# Reading an antibody interface, edit by edit

The target is a SnoaL-like domain-containing protein from Pseudomonadota, possibly a single domain of it: MGTPQKGRVAARDHVIKVFVGAVPNLKWEMISKPLVNKDGIAFQWHFSGTNTGAWSAETPATGKPLSFEGVSFVRIHKGKITYQGDYYDALGFNKQLGW

The starting binder is an antibody Fv: VH: QVQLQESGPGLVKPSETLSLTCTVSGGSVSSGDYFWGWIRQPPGKGLEWIGSILGRSLTFYNPSLKSRVTISVDTSKNQFSLKMNSMTAADTAVYYCARGRNPGSFHILLLAGVYFDYWGQGTLVTVSS VL: QSALTQPPSVSGAPGQRVAISCTGSSAINLELVAVHWYQQLPRTAPKLLIYGNDERPSGVPDRFSGSQSGTSASLVITGLQPEDEADYFCQSFDLINNEIVFGTGTKVTVL

The two are predicted to dock like this:
Amino acid sequence: MGTPQKGRVAARDHVIKVFVGAVPNLKWEMISKPLVNKDGIAFQWHFSGTNTGAWSAETPATGKPLSFEGVSFVRIHKGKITYQGDYYDALGFNKQLGW
Amino acid sequence: QVQLQESGPGLVKPSETLSLTCTVSGGSVSSGDYFWGWIRQPPGKGLEWIGSILGRSLTFYNPSLKSRVTISVDTSKNQFSLKMNSMTAADTAVYYCARGRNPGSFHILLLAGVYFDYWGQGTLVTVSS
Amino acid sequence: QSALTQPPSVSGAPGQRVAISCTGSSAINLELVAVHWYQQLPRTAPKLLIYGNDERPSGVPDRFSGSQSGTSASLVITGLQPEDEADYFCQSFDLINNEIVFGTGTKVTVL
């Protein structure tokens, strides 16, 4: 479920580390040619893999497959991200894991 | 302190597969904290990024080399490796492994801020019949 | 071709200032992506010198500085020393191809 986290930089790093651990065989790839302009980049992606690792100490691995798509909008200024919006089917994600 | 050390053969025959390994001390290769990379430099020439790996399986490759390159992780030995098929004389180079950082502000699929703060010593690979 | 162009060489006497340019092609927009710089002494591995256009890692002397403006980035060495004789490479990123790109390299000669 999409619960807001405090501290966007810390939240992003936490999500990356959690997903790499929870889905050790992950494939995460752009599935469209990115749209690039003077302010940033937008692209579609596909995530897949098998949840064989724990999500946290309190949330064990489900052993279930994941496959879902999303879109990211990223604004960049001089190599720094000034905005990142990631849009994906969170309900479908939870349903795939039996949540 | 992070240290990286390349190992593998210095001589490869044309058409054969290069296999190199980078042993890392001072951090976990598979944790997803860093982009572990391979970069090469032909003698007297510039640097070419070959590819990088994040975690155990998220790989990124130079589009010009992608068809013949595989980068992988061995978590039990804390190593990451390069395999490059179909070697030719043009592949003669010093091969470096390196630790890549993207300071706090990136999408996982974008390497836009990645820089390499620790490098191995490099290993010369000569392709000769 | 490399999408990041540097002059092949620059030279200066000890104590002088030298500047090294790094120019992005139309495929690499340096207004969006950061530029990093590496020093490579003869027969050694590259060493990170500047990251994020203008940040110095701990241990890099303040006579090294970086900047970025328009389609170009610059590395400046002031108070040039004999030990600065090396190759210097910029590095950035191609957003379209998701590719890390190094510049063509510049040899700095201390006269």

## The site

The target offers a hydrophobic strand surface (W28, M30, I41, F43, W45, V74, I76), bordered by a helix carrying I16, K17 and V20. CDR-H3 covers this surface with heavy-chain H107, I108, L109 and L110. CDR-H2 meets the P24–L26 loop, and CDR-L1 meets the K78–G79 turn.

Numbering is sequential along each chain, not by an antibody scheme, and residues without a chain label are the target's. All structures and outcomes here are predictions, and real binding may differ. Each mutant is compared with the working design, the best so far.

## Heavy-chain D33Q and light-chain V33H

This mutant underperforms in silico. Heavy-chain D33, in CDR-H1, forms a salt bridge with K17, whereas neutral glutamine finds no stable partner. Light-chain position 33 only grazes K78 and G79 with either residue. The lost charge pair is the likelier cause, and neither edit is kept.

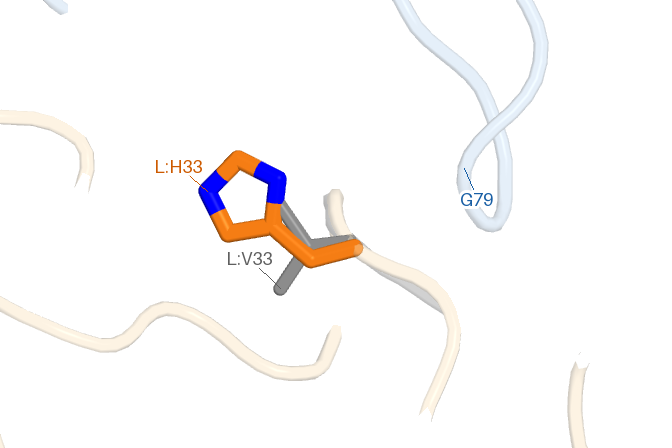
Light-chain V33H near G79, with the old side chain gray, the new one orange and the target blue. Here and below, any dashes link polar atoms that lie close in one sampled model; a bond that most other predictions lack is treated as absent in the text.

## Heavy-chain P103Y and light-chain E99Q

The predicted effect is neutral. Tyrosine gives CDR-H3 packing and a hydrogen bond with K80 that proline lacks, but heavy-chain F106 loses its backbone hydrogen bond to R12, perhaps cancelling the gain. Light-chain position 99 stays out of contact. The working design stands.

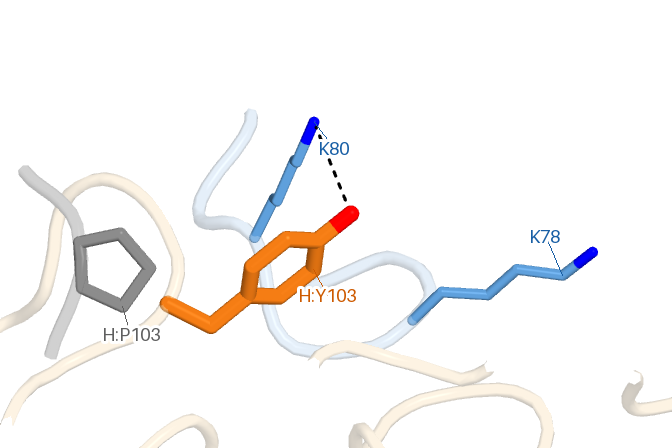
Heavy-chain P103Y beside K78 and K80.

## Heavy-chain S30D and L54A

These edits are predicted to be harmless but no help, and are dropped. Heavy-chain position 30 brushes V20 as serine or aspartate, and heavy-chain position 54 has no lasting contact as leucine or alanine, so there seems little to lose.

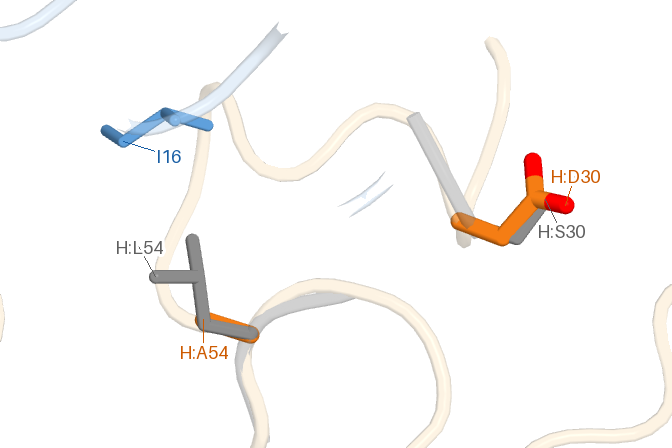
Heavy-chain S30D and L54A, shown with I16.

## Heavy-chain L109I and L110A, light-chain L32Y

The mutant performs about as well as the working design in silico, and is not adopted. Heavy-chain I109 trades W28 and W45 for V74 and I76, while heavy-chain A110 gives up leucine's hold on I41, F43 and V74. Light-chain Y32 leaves K38, D39 and I76 for V36 and hydrogen bonds to the N37 and K38 backbone. Gains and losses appear to balance.

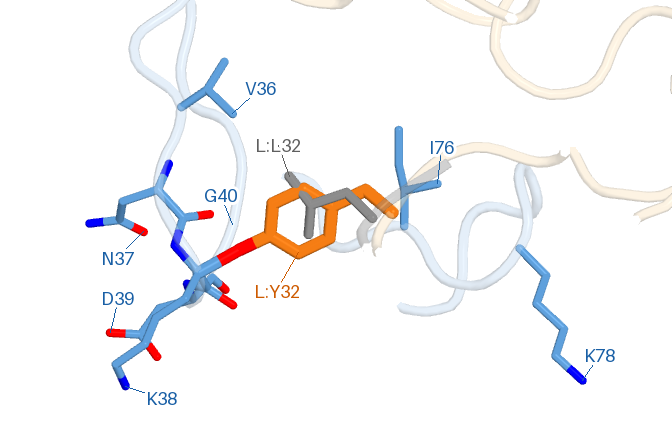
Light-chain L32Y with V36–G40, I76 and K78.

## Heavy-chain L109I and light-chain L32Y

This pair is less likely to bind, by the model, and is set aside. Heavy-chain I109 keeps leucine's partners, but heavy-chain L110 loses I41, F43 and V74. Light-chain Y32 retains only a backbone bond with G79. The previous mutant differs only by heavy-chain L110A, so the smaller residue may make room for these edits.

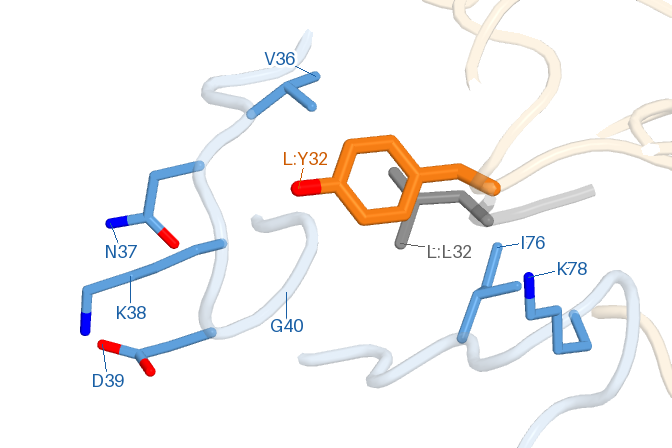
Light-chain L32Y near V36–G40, I76 and K78.

## Heavy-chain P103Y and F106R, light-chain F93T

This mutant outperforms the working design in silico and replaces it. Heavy-chain Y103 rests against K80, and light-chain Q68 gains K78. Heavy-chain R106, however, loses phenylalanine's backbone bond to R12 and most of its contact with I81, while light-chain position 93 remains away from the target. The contacts do not clearly explain the gain, and heavy-chain P103Y brought none in its earlier pairing.

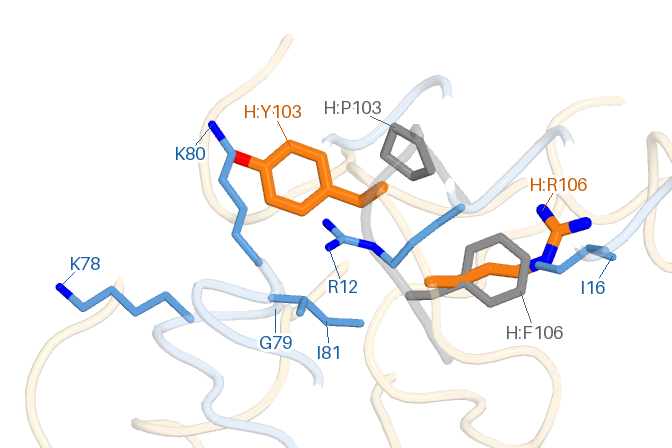
Heavy-chain F106R and P103Y with R12, I16 and K78–I81.

## Heavy-chain D33Y and Y103P

The model predicts harm, so both edits are discarded. Tyrosine at heavy-chain position 33 cannot replace the salt bridge to K17, and restoring proline removes the K80 contact. Either loss could be responsible.

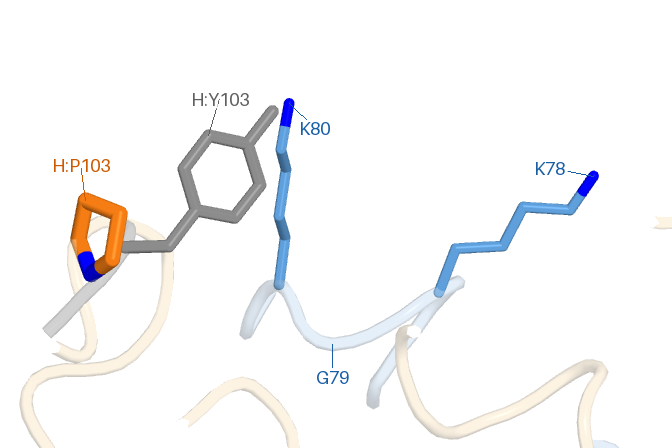
Heavy-chain Y103P next to K78, G79 and K80.

## Heavy-chain S57M and S105W, light-chain L30H

This mutant is far less likely to bind, by the model, and is rejected. Heavy-chain M57 touches V20 and L26 but lacks serine's hydroxyl, and the hydrogen bonds to the P24 and L26 backbone disappear. Heavy-chain W105 moves from V9 to I81. Light-chain H30 gains V36 and the N37 backbone, but the pose shifts, breaking the K17 salt bridge and the K80 contact. Bulk replacing the serines plausibly displaces the antibody.

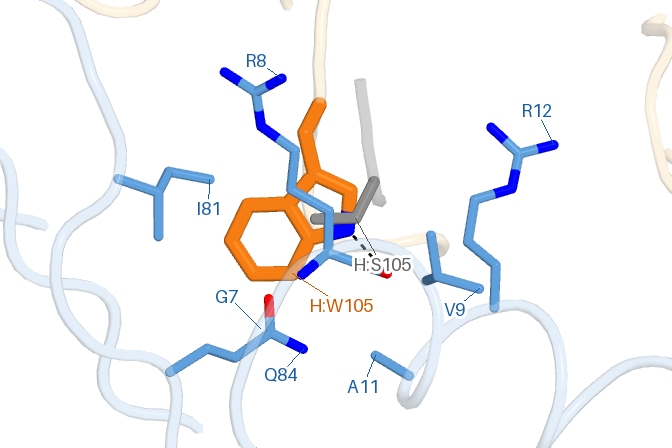
Heavy-chain S105W with target residues including V9, R12, I81 and Q84.

## Heavy-chain S30A and L109E, light-chain L32Y

The combination is predicted to be very harmful and goes no further. Heavy-chain L109 lies against W28, E29, M30, F43 and W45, and glutamate keeps only W28 and F43. Placing a carboxylate on this greasy surface is probably costly. Light-chain Y32 also loses D39, while heavy-chain position 30 still just skims V20.

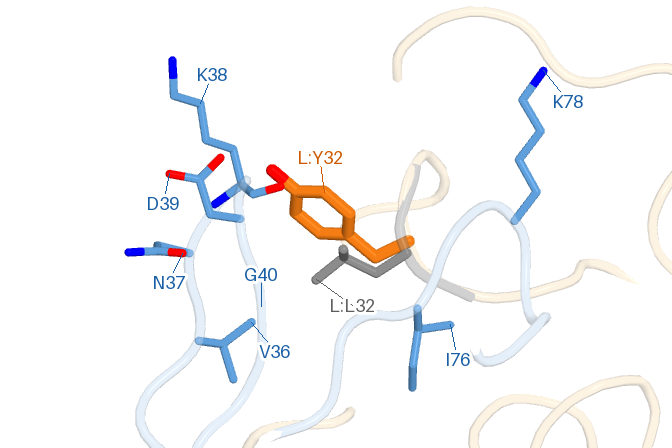
Light-chain L32Y alongside V36–G40, I76 and K78.

## Heavy-chain S57I and S105W, light-chain N98L

This mutant underperforms badly in silico and is abandoned. The model cannot place it reliably, so its contacts cannot be read. Light-chain N98 is marginal in the working design, making the serines, at the P24–L26 loop and V9, the more natural suspects.

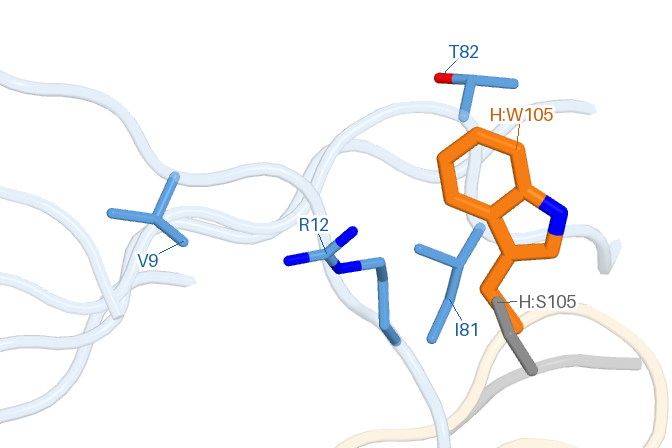
Heavy-chain S105W with V9, R12, I81 and T82.

## Heavy-chain S105R and light-chain L95Y

Predicted binding declines, and the working design stays. Heavy-chain R105 leaves V9 and only grazes I81 and Q84; a long, positive side chain may fit poorly so near R12. Light-chain Y95 sits more firmly on I41 and I76 than leucine does, but light-chain Q68 loses K78.

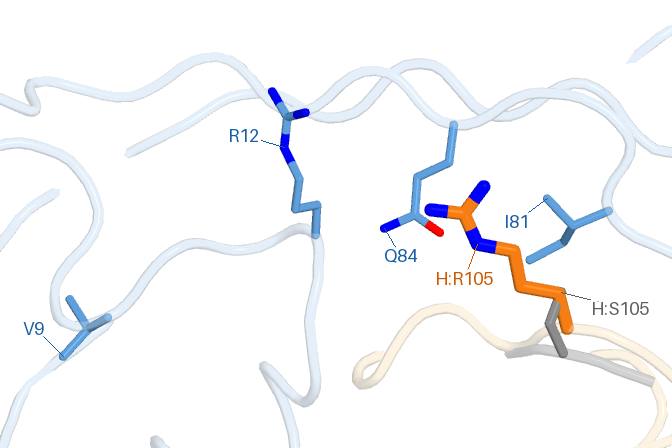
Heavy-chain S105R among V9, R12, I81 and Q84.

## Heavy-chain G32L and L109G

The pair is predicted to be helpful and is carried forward. Heavy-chain L32 lies against K17 and V20, covering helix surface that glycine hardly reaches. Surprisingly, heavy-chain G109 surrenders nearly all of leucine's packing from W28 to W45. The helix contact may outweigh that loss, or glycine may relax CDR-H3; these edits are not tested separately.

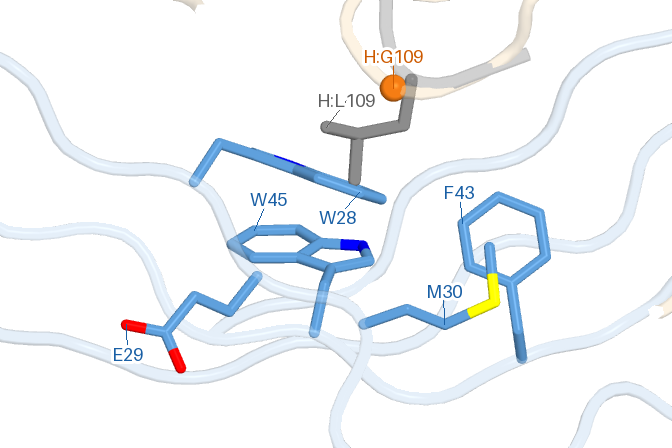
Heavy-chain L109G facing W28, E29, M30, F43 and W45.

## Heavy-chain D33S and light-chain V33I

The model sees little difference, and the edits are not retained. Heavy-chain D33 pairs with K17 but also sits near the like charge of D13. Serine removes that repulsion and still hydrogen-bonds to K17, which may explain why it is tolerated where glutamine and tyrosine, lacking that contact, accompany declines. Light-chain position 33 remains peripheral.

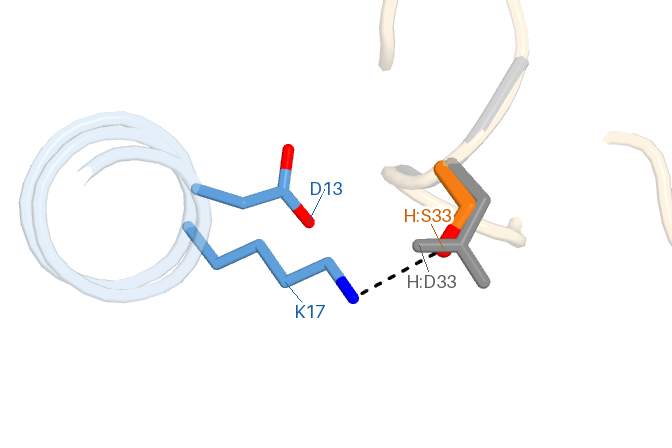
Heavy-chain D33S with D13 and K17.

## Heavy-chain S105L, light-chain L32Y and L95I

In silico, this mutant underperforms and is dropped. In the current working design, heavy-chain S105 touches V9 and hydrogen-bonds to R12; leucine exchanges both for I81. Light-chain Y32 gains V36 and N37 but loses K38, D39, I76 and the K78 backbone bond. Light-chain I95 swaps I76 for V36 and I41. The new contacts apparently do not repay the old ones.

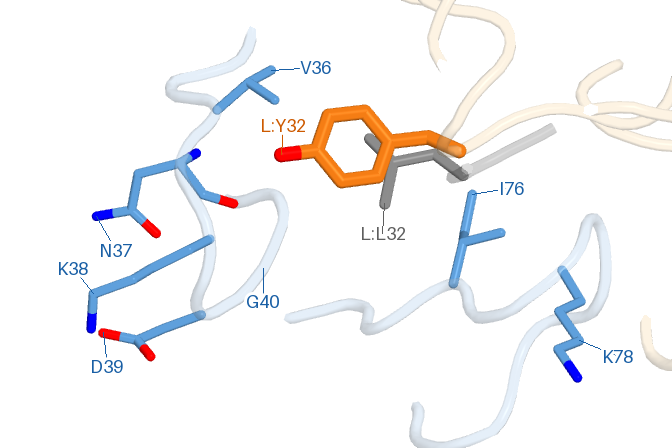
Light-chain L32Y shown against V36–G40, I76 and K78.

## Light-chain E31D and L32E

These edits make binding less likely, by the model, and are not kept. Light-chain D31 preserves the backbone bond with K78. Light-chain E32 loses leucine's packing with K38, D39 and I76, along with its own K78 bond. An acid probably suits neither hydrophobic I76 nor acidic D39.

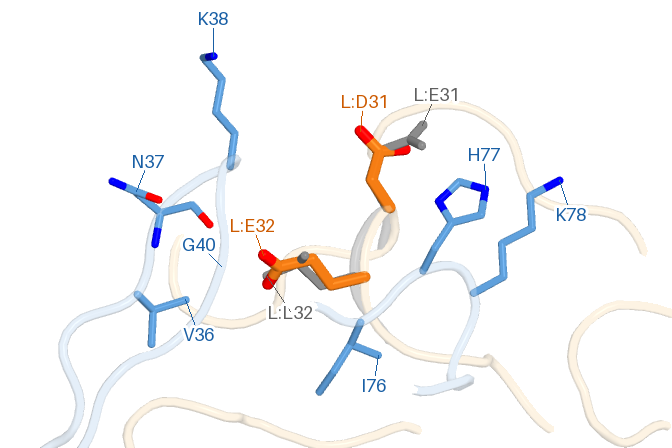
Light-chain L32E and E31D with V36–K38, G40 and I76–K78.

## Heavy-chain L54Y and A112L

The mutant outperforms in silico and becomes the working design. Heavy-chain Y54 reaches I16 and V20, where leucine only skims I16. Heavy-chain L112 covers I76, G79 and I81, where alanine only skims I76. Both fill space over nonpolar surface, so either may contribute, despite lost contacts to V74 and the K78 backbone elsewhere.

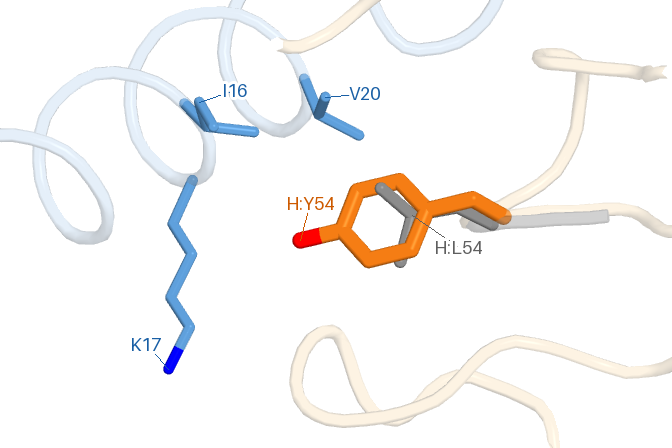
Heavy-chain L54Y by I16, K17 and V20.

## The resulting design

The best design carries heavy-chain G32L, L54Y, P103Y, F106R, L109G and A112L, with light-chain F93T. It far outperforms the start in silico, and its interface is predicted with confidence.

Its sequence is: VH: QVQLQESGPGLVKPSETLSLTCTVSGGSVSSLDYFWGWIRQPPGKGLEWIGSIYGRSLTFYNPSLKSRVTISVDTSKNQFSLKMNSMTAADTAVYYCARGRNYGSRHIGLLLGVYFDYWGQGTLVTVSS VL: QSALTQPPSVSGAPGQRVAISCTGSSAINLELVAVHWYQQLPRTAPKLLIYGNDERPSGVPDRFSGSQSGTSASLVITGLQPEDEADYFCQSTDLINNEIVFGTGTKVTVL

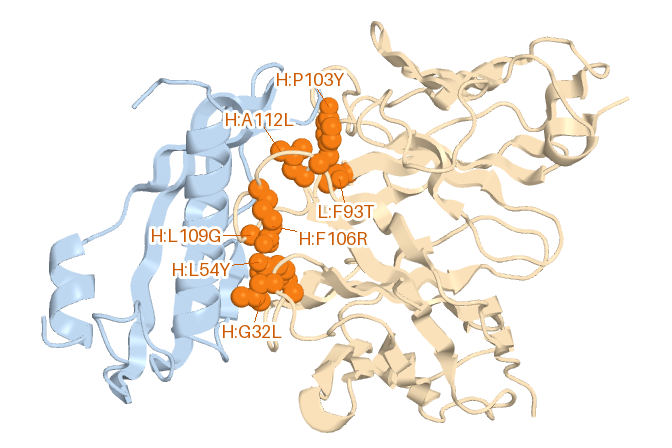
The final complex, with the target pale blue, the binder pale orange and changed side chains as orange spheres.

## What this target wants

The predictions favor hydrophobic coverage of the helix at I16 and V20, supplied by heavy-chain L32, Y54 and I108, and of the strands, where heavy-chain L110 meets I41 and F43 and heavy-chain L112 meets I76 and I81. Heavy-chain H107 sits centrally, against W28 and F43 and hydrogen-bonded to S72 and D86, though no mutant tests it. Heavy-chain Y103 adds packing against K80.

At the edges, the model favors small polar side chains: aspartate or serine at heavy-chain position 33 for K17, heavy-chain S57 for the P24–L26 backbone, and heavy-chain S105 beside V9 and R12. Leucine looks best at light-chain position 32, between D39 and I76.

The predictions argue against bulk at heavy-chain positions 57 and 105, losing the K17 partner, and acids at heavy-chain position 109 or light-chain position 32. Heavy-chain position 109 need not be large, since glycine is tolerated. Because every mutant combines edits, these preferences remain inferences.